Mutating a minibinder against Cas2

The target was the CRISPR-associated endoribonuclease Cas2 from Cytophagales. Its binding site combined a C-terminal strand, available for backbone pairing, with a neighboring helical surface.

Target sequence: MLYLASYDIENDKLRLKVANSLLAAGLERLQRSVFVGTLDDGGQQRLLTEINRYLLDADPAGTQFMLMPLAEAYARKTDWLGHGPPDWTYHCHQALTLII

Starting binder, 94 residues: MSNFQQVLKEAKKLFEHARKKGGPTIIRLKARDGRTFILNQLSSGKILFFLQDKDGTHQLSEKEFEKAFDDYLKKNPGSKPVKEIIKELKEAMQ

The predicted pose of the binder on its target:
């Protein structure tokens, strides 16, 4: 399923950890604190578990994280101003998992 | 050529195929020691490398990732042979 992730995190180290988790899960940055990409149910659960652990280990006051499901058809209708529109087709990509 | 460089060469072919025909843009290699080696190709074509362990997800340089990956294979003789990893990557393009 396509997701939009957004956060409001003041702590620089925590913010970097959250961004790394989003990138490793397959989301790509659209704006400073906004990411988009596709997650299956396993990917969603792993991402939320890791980010929740980060937030519980830090003082969560003034921190927020949101993961919102998107309908692809509506995402493609996004009004975009400024530098280049996102490649919505690329953001609907798949992951490959191998055991080694 | 190192074991990692052989895997990366094939991963790059998979990523190029995915850009043209659709398919995976992230490869997760789940190690038997509980870590996960992650290659993620951004829409720009740039490849990022992550190592996920019990402490979290860590972005690595290609050189750091290569060392960690090759060390894993050396220290774990029961791990999947590189030829099998490459075979699975080729099959994912079909």
């Amino acid at each position: 399923m396509l997701y939009l992730a957004s956060y409001d995190i003041e702590n620089d180290k925590l913010r970097l950890k959250v961004a790394n988790s989003l990138l490793a899960a397959g989301l790509e940055r659209l704006q400073r604190s906004v990411f988009v990409g596709t997650l299956d149910d396993g990917g969603q659960q792993r991402l939320l578990t890791e980010i929740n652990r980060y937030l519980l280990d830090a003082d969560p006051a003034g921190t927020q994280f949101m993961l919102m499901p998107l309908a692809e058809a509506y995402a493609r209708k996004t009004d975009w101003l400024g530098h280049g529109p996102p490649d919505w087709t690329y953001h609907c990509h798949q992951a490959l998992t191998l055991i080694i | 050529m190192s074991n990692f460089q052989q895997v990366l060469k094939e991963a790059k072919k998979l990523f190029e195929h995915a850009r043209k025909k659709g398919g995976p843009t992230i490869i997760r290699l789940k190690a038997r020691d509980g870590r996960t080696f992650i290659l993620n190709q951004l829409s720009s074509g740039k490849i990022l490398f992550f190592l996920q362990d019990k402490d979290g997800t860590h972005q690595l340089s290609e050189k750091e990732f290569e060392k960690a990956f090759d060390d894993y294979l050396k220290k774990n003789p029961g791990s999947k042979p590189v030829k099998e990893i490459i075979k699975e990557l080729k099959e994912a393009m079909q």

All structures and effects on binding described here came from computation, and none was measured. Mutations were always in the binder, and each mutant was built on the running best.

1. The predicted outcome of Arg28His + Leu48Ala + Phe50Gln was a large loss of binding. His28 kept the first strand paired with target Leu96 and Leu98. On the third strand, however, Ala48 lost target Leu23 and Gln50 lost target Asn20. Removing hydrophobic cover from this helix may have been costly, though no mutation was tested alone.

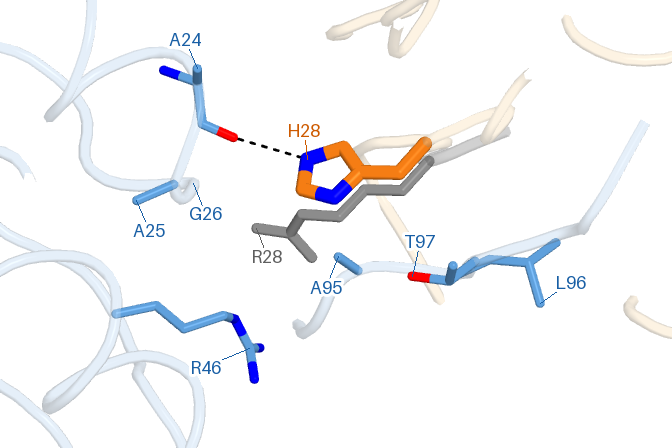
Arg28His, with the old side chain gray, the new one orange, and target residues including Ala24, Arg46 and Thr97 blue. Only one of the repeated predictions is pictured each time, with dashes for its possible hydrogen bonds; the text follows the consensus of the predictions, so the two can differ.

2. When Lys30Glu + Gln41Leu + Gln59Leu was modeled, the complex was about as stable as before. Glu30 lost packing against target Ile99 but retained its backbone bonds, and Leu41 still bonded to target Tyr90 through its backbone. Such bonds can survive very different side chains. The starting design remained the running best.

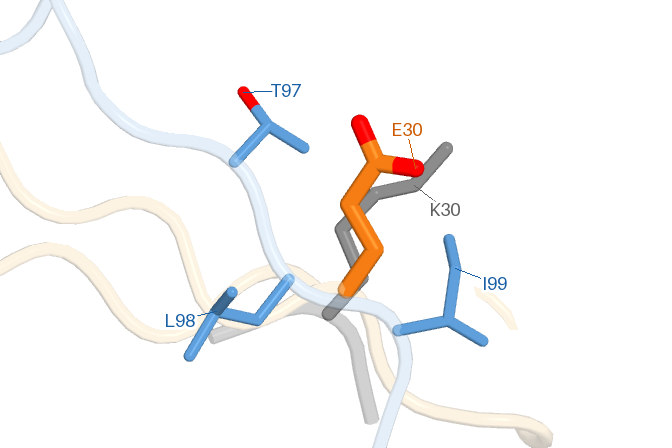
Lys30Glu beside target Thr97, Leu98 and Ile99.

3. With Ile26Phe + Ser43Asn applied, predicted binding was maintained. The larger Phe26 reached target Ala24 and Gly26, while Asn43, in a loop, lost serine's side-chain hydrogen bond to target Glu28. A gain and a loss may have canceled.

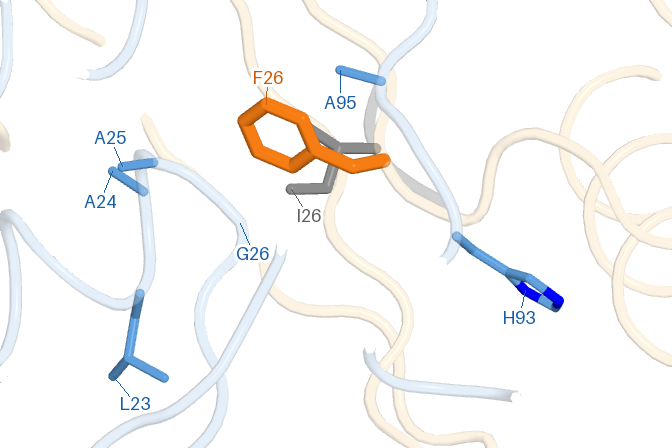
Ile26Phe near target Ala24, Ala25, Gly26 and Ala95.

4. The Lys30Phe + Leu48Glu mutant was expected to bind more weakly than the running best. Phe30 made the same contacts as lysine, whereas Glu48 largely withdrew from target Leu23. A carboxylate is a poor partner for leucine, which suggested one cause.

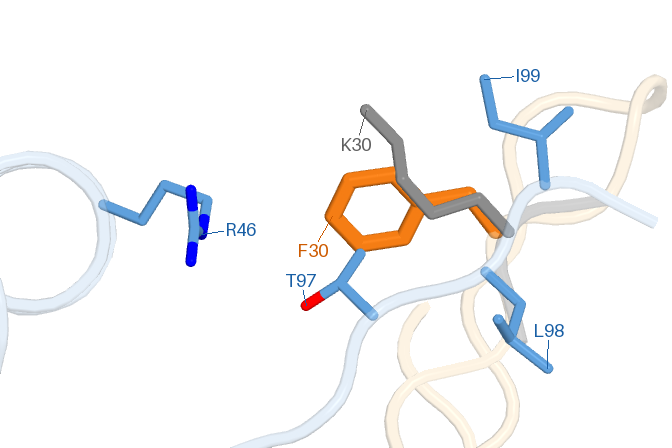
Lys30Phe with target Arg46, Thr97 and Ile99.

5. Against the running best, Leu29Ile + Ala31Val + Tyr72Phe tied on predicted affinity. On the first strand, Ile29 gave up target Leu98 and Val31 settled against target Ile100. Phe72, on the second helix, still touched that isoleucine but lacked the hydroxyl to bond with its backbone. The added packing perhaps offset these losses.

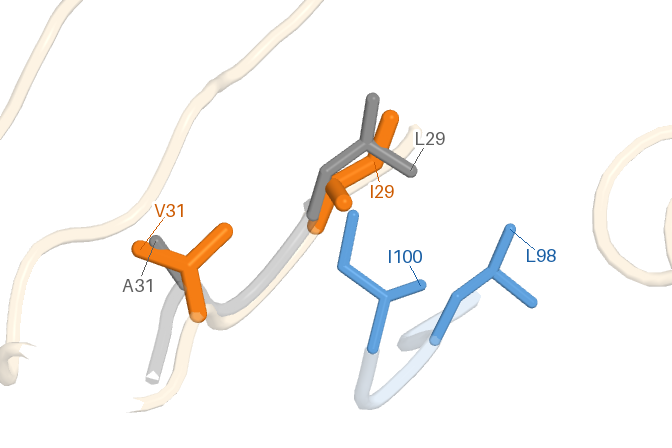
Leu29Ile and Ala31Val beside target Leu98 and Ile100.

6. The computed interface for Ile38Trp + Glu88Phe was far worse than that of the running best. Ile38, on the second strand, had rested on target Ala24, and Glu88, on the third helix, on target Leu98. The mutant could not be placed reliably, so crowding by the aromatic rings was only a possible explanation.

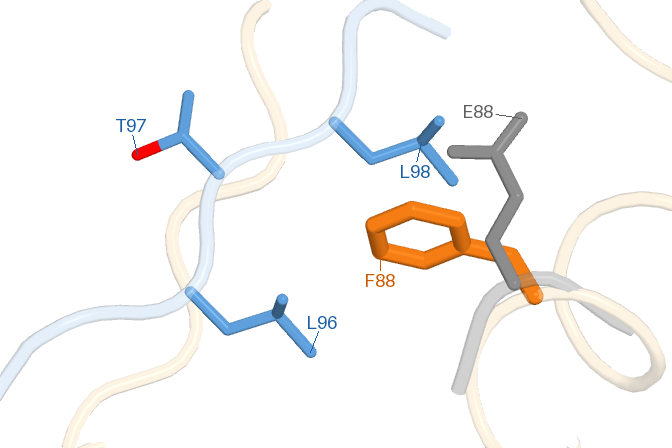
Glu88Phe with target Leu96, Thr97 and Leu98.

7. For Ile26Phe + Gly56Met + Thr57Lys, the predicted result was a severe loss of engagement. No dependable binding arrangement emerged. Phe26 had been tolerated in mutant 3, so suspicion fell on the fourth strand, where Gly56 lay near a target helix and Thr57 had hydrogen-bonded to target Glu50 and Tyr54. Long side chains may not have fitted there.

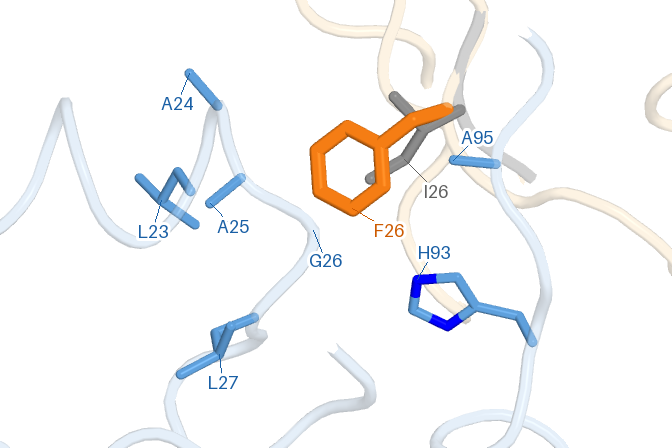
Ile26Phe, laid onto the earlier design's pose, near target Ala24, Ala25 and Ala95.

8. When Ile38Ala + Asp55Asn was modeled, the complex was destabilized. Ala38 no longer reached target Ala24, and Asn55 lost a faint loop contact with target Arg53 and Tyr54. Shortening the isoleucine plausibly left a gap over the target's small alanine.

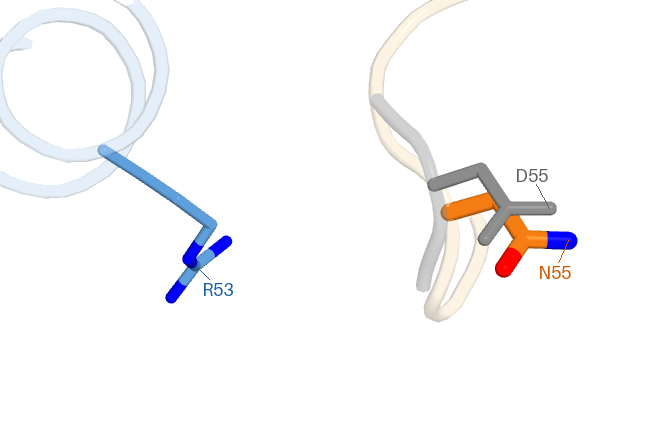
Asp55Asn near target Arg53.

9. With Arg28Leu + Leu29Ile + Ile38Trp applied, predicted binding fell sharply. Leu28 removed a positive charge near target Arg46, but the complex was too uncertain for new contacts to be read. Trp38 was shared with mutant 6, suggesting, without proving, that tryptophan was too bulky beside target Ala24.

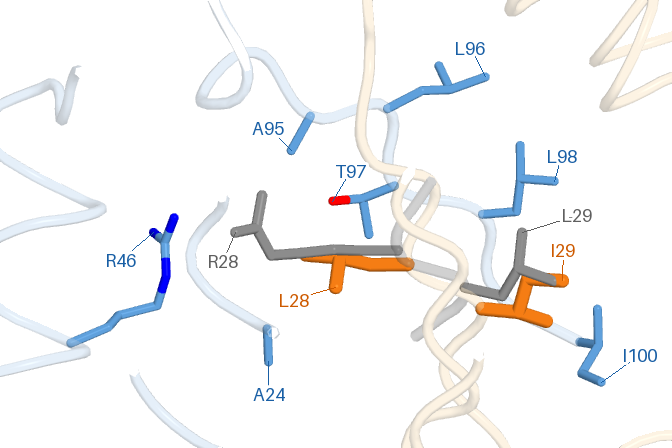
Arg28Leu and Leu29Ile with target Arg46, Thr97, Leu98 and Ile100.

10. The Lys30Glu + Ser79Ala mutant was expected to bind more tightly, and it became the running best. Glu30 kept its backbone bonds to target Leu98 and Ile100, Ala79 only grazed the latter as serine had, and binder Arg28 gained packing against target Arg46. Less positive charge near that arginine may have helped. Yet Glu30 had brought no gain in mutant 2, so the accompanying mutations evidently mattered.

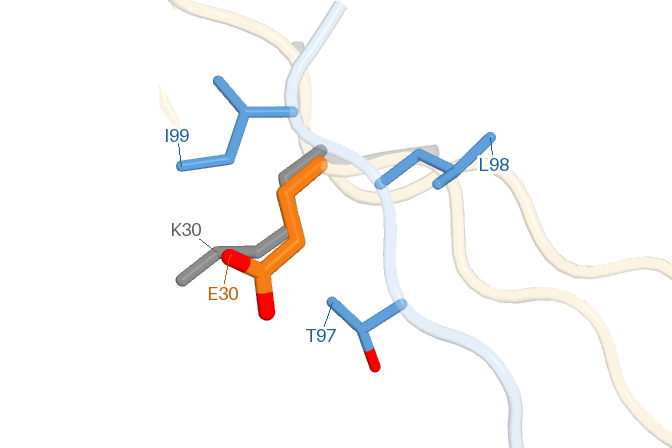
Lys30Glu alongside target Thr97, Leu98 and Ile99.

11. Leu42Ala + Phe50Trp drew level with the running best on predicted affinity. Ala42 lost most of its contact with target Glu28 and its backbone bond to target Tyr90. Trp50 preserved the aromatic cover over target Asn20, Leu23 and Ala24. New hydrogen bonds, including one from binder Gln52 to target Glu50, may have compensated.

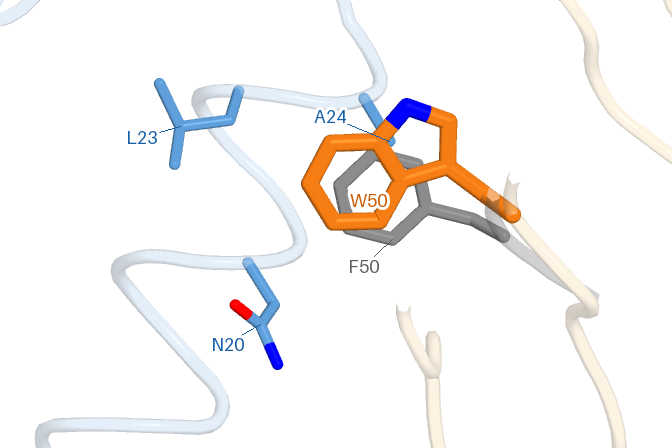
Phe50Trp against target Asn20, Leu23 and Ala24.

12. The modeled interface for Thr25Arg + Ser44Asn + Thr57Arg was much poorer. The binder shifted: Arg25 left target Tyr90 and His93 for a salt bridge with target Asp79, and Arg57 left target Glu50 and Tyr54 for one with target Asp87. The new charge pairs apparently could not replace the fit of the compact threonines.

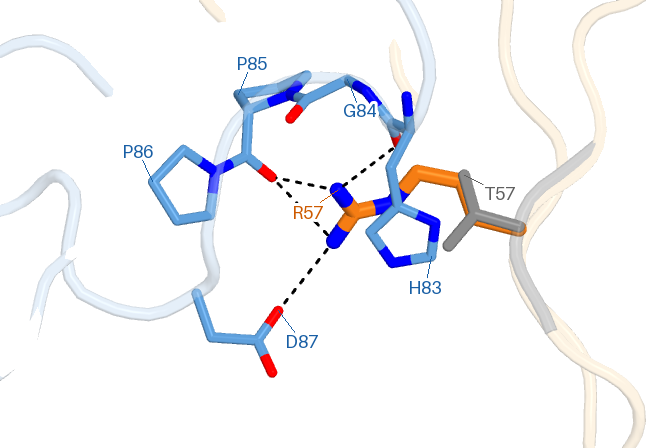
Thr57Arg near target His83, Pro85 and Asp87, with the old binder laid onto the new pose.

13. The predicted outcome of Arg32Ile + Ser43Tyr was essentially no change. Ile32 lost arginine's hydrogen bond to the backbone of target Ile100. Tyr43 exchanged a side-chain bond to target Glu28 for packing against target Asp87, which perhaps balanced the missing polar contacts.

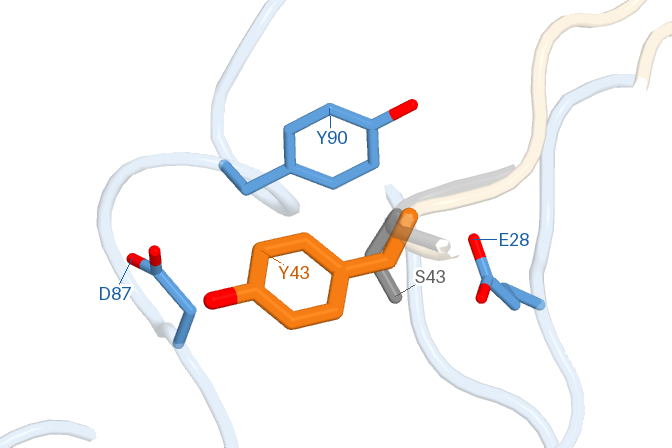
Ser43Tyr among target Glu28, Asp87 and Tyr90.

14. When Phe50Tyr + Gly56Leu was modeled, the complex was strongly destabilized. Tyr50 lost target Asn20, and binder Thr57 lost its backbone bond to target Tyr54. As in mutant 7, replacing Gly56 may have disturbed the fourth strand, although the added hydroxyl on Tyr50 could also have contributed.

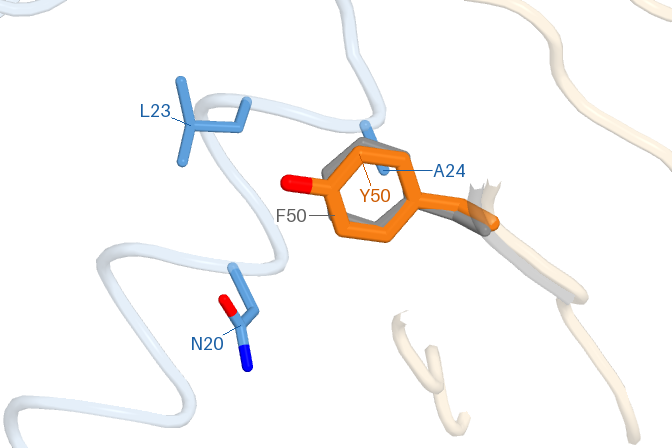
Phe50Tyr beside target Asn20, Leu23 and Ala24.

15. With Ala79Asp + Lys80Gln applied, binding was predicted to hold steady. Neither new loop residue made a lasting target contact, although Lys80 had bonded to the backbone of target Ile99 and leaned on target Ile100. Those contacts therefore seemed dispensable.

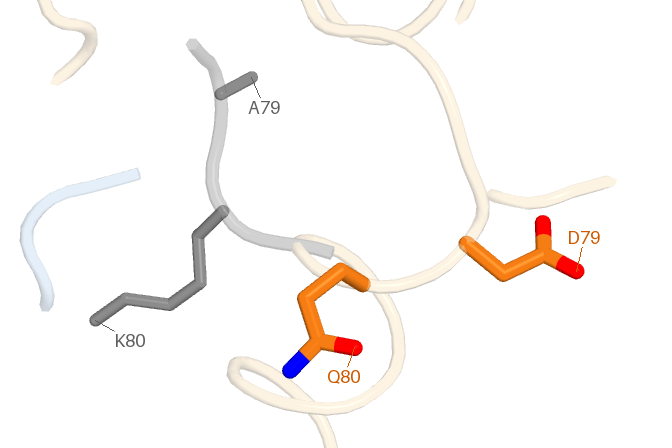
Lys80Gln and Ala79Asp, with the old binder laid onto the new pose and no target residue close enough to draw.

16. The Ile26Ser + Leu89Ile mutant was expected to bind more tightly than the running best, and both mutations were carried forward. Ser26 lost target Ala25 but stayed paired with target Leu96, and Ile89 drew back from target Leu98. Reduced packing did not explain the gain. Binder Asn40 did acquire a hydrogen bond to the backbone of target Ala24, perhaps because serine left it room.

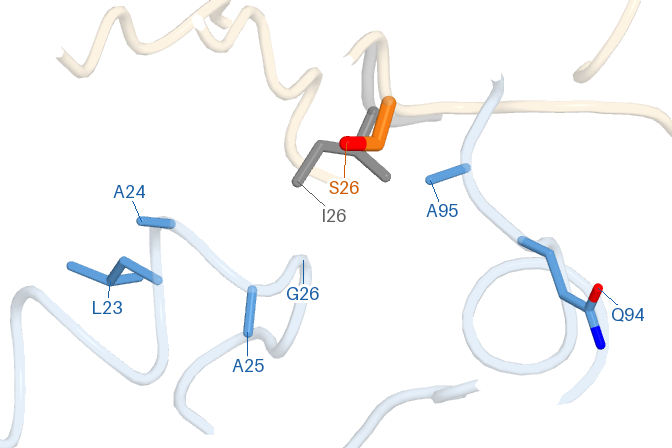
Ile26Ser near target Ala24, Ala25 and Ala95.

17. Against the running best, Leu42Phe + Leu48Met + Lys80Met won on predicted affinity and was kept. Phe42, on the second strand, retained target Glu28 and Tyr90 while reaching target Leu23 and Gly26. Met48 only brushed target Leu23, and Met80 kept target Ile100 but lost lysine's hydrogen bond. The broader aromatic contact was the likeliest contributor, though it was not isolated.

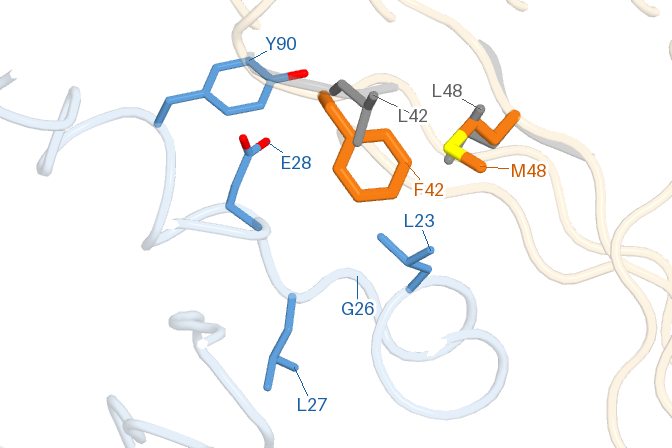
Leu42Phe and Leu48Met with target Leu23, Gly26, Glu28 and Tyr90.

The overall best was mutant 17, which carried Ile26Ser + Lys30Glu + Leu42Phe + Leu48Met + Ser79Ala + Lys80Met + Leu89Ile and was predicted to bind far better than the starting design.

Final sequence: MSNFQQVLKEAKKLFEHARKKGGPTSIRLEARDGRTFILNQFSSGKIMFFLQDKDGTHQLSEKEFEKAFDDYLKKNPGAMPVKEIIKEIKEAMQ

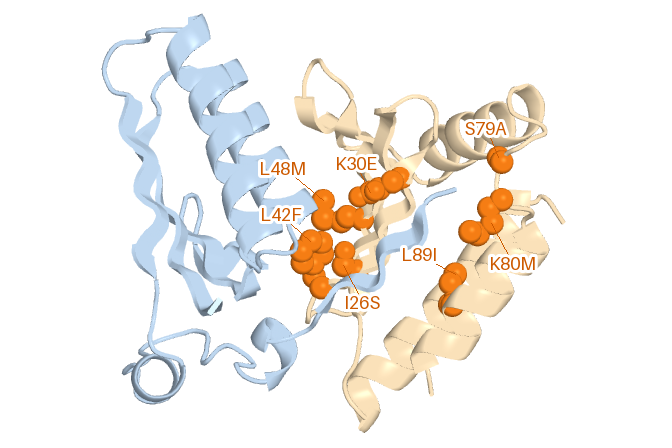
The whole final complex, with the target pale blue, the binder pale orange and side chains that differ from the start as orange spheres.

The predictions favored a binder whose residues 25, 26, 28 and 30 paired by backbone with target Gln94, Leu96, Leu98 and Ile100. Side chains at 26 and 30 could vary, with serine and glutamate present in the best combination. Binder Leu29, Tyr72, Met80 and Ile85 supplied hydrophobic packing around the target's terminal isoleucine.

Around target Leu23 and Ala24, the predictions favored aromatic rings at binder positions 42 and 50, a medium hydrophobic residue at 38, leucine or methionine at 48, and Asn40 to bond with the target backbone. Near target Glu50 and Tyr54, they favored keeping binder Gly56 and Thr57. The changes to avoid, each seen only in combination, were tryptophan or alanine at 38, alanine or glutamate at 48, glutamine or tyrosine at 50, bulk at 56, and long positive side chains at 25 or 57.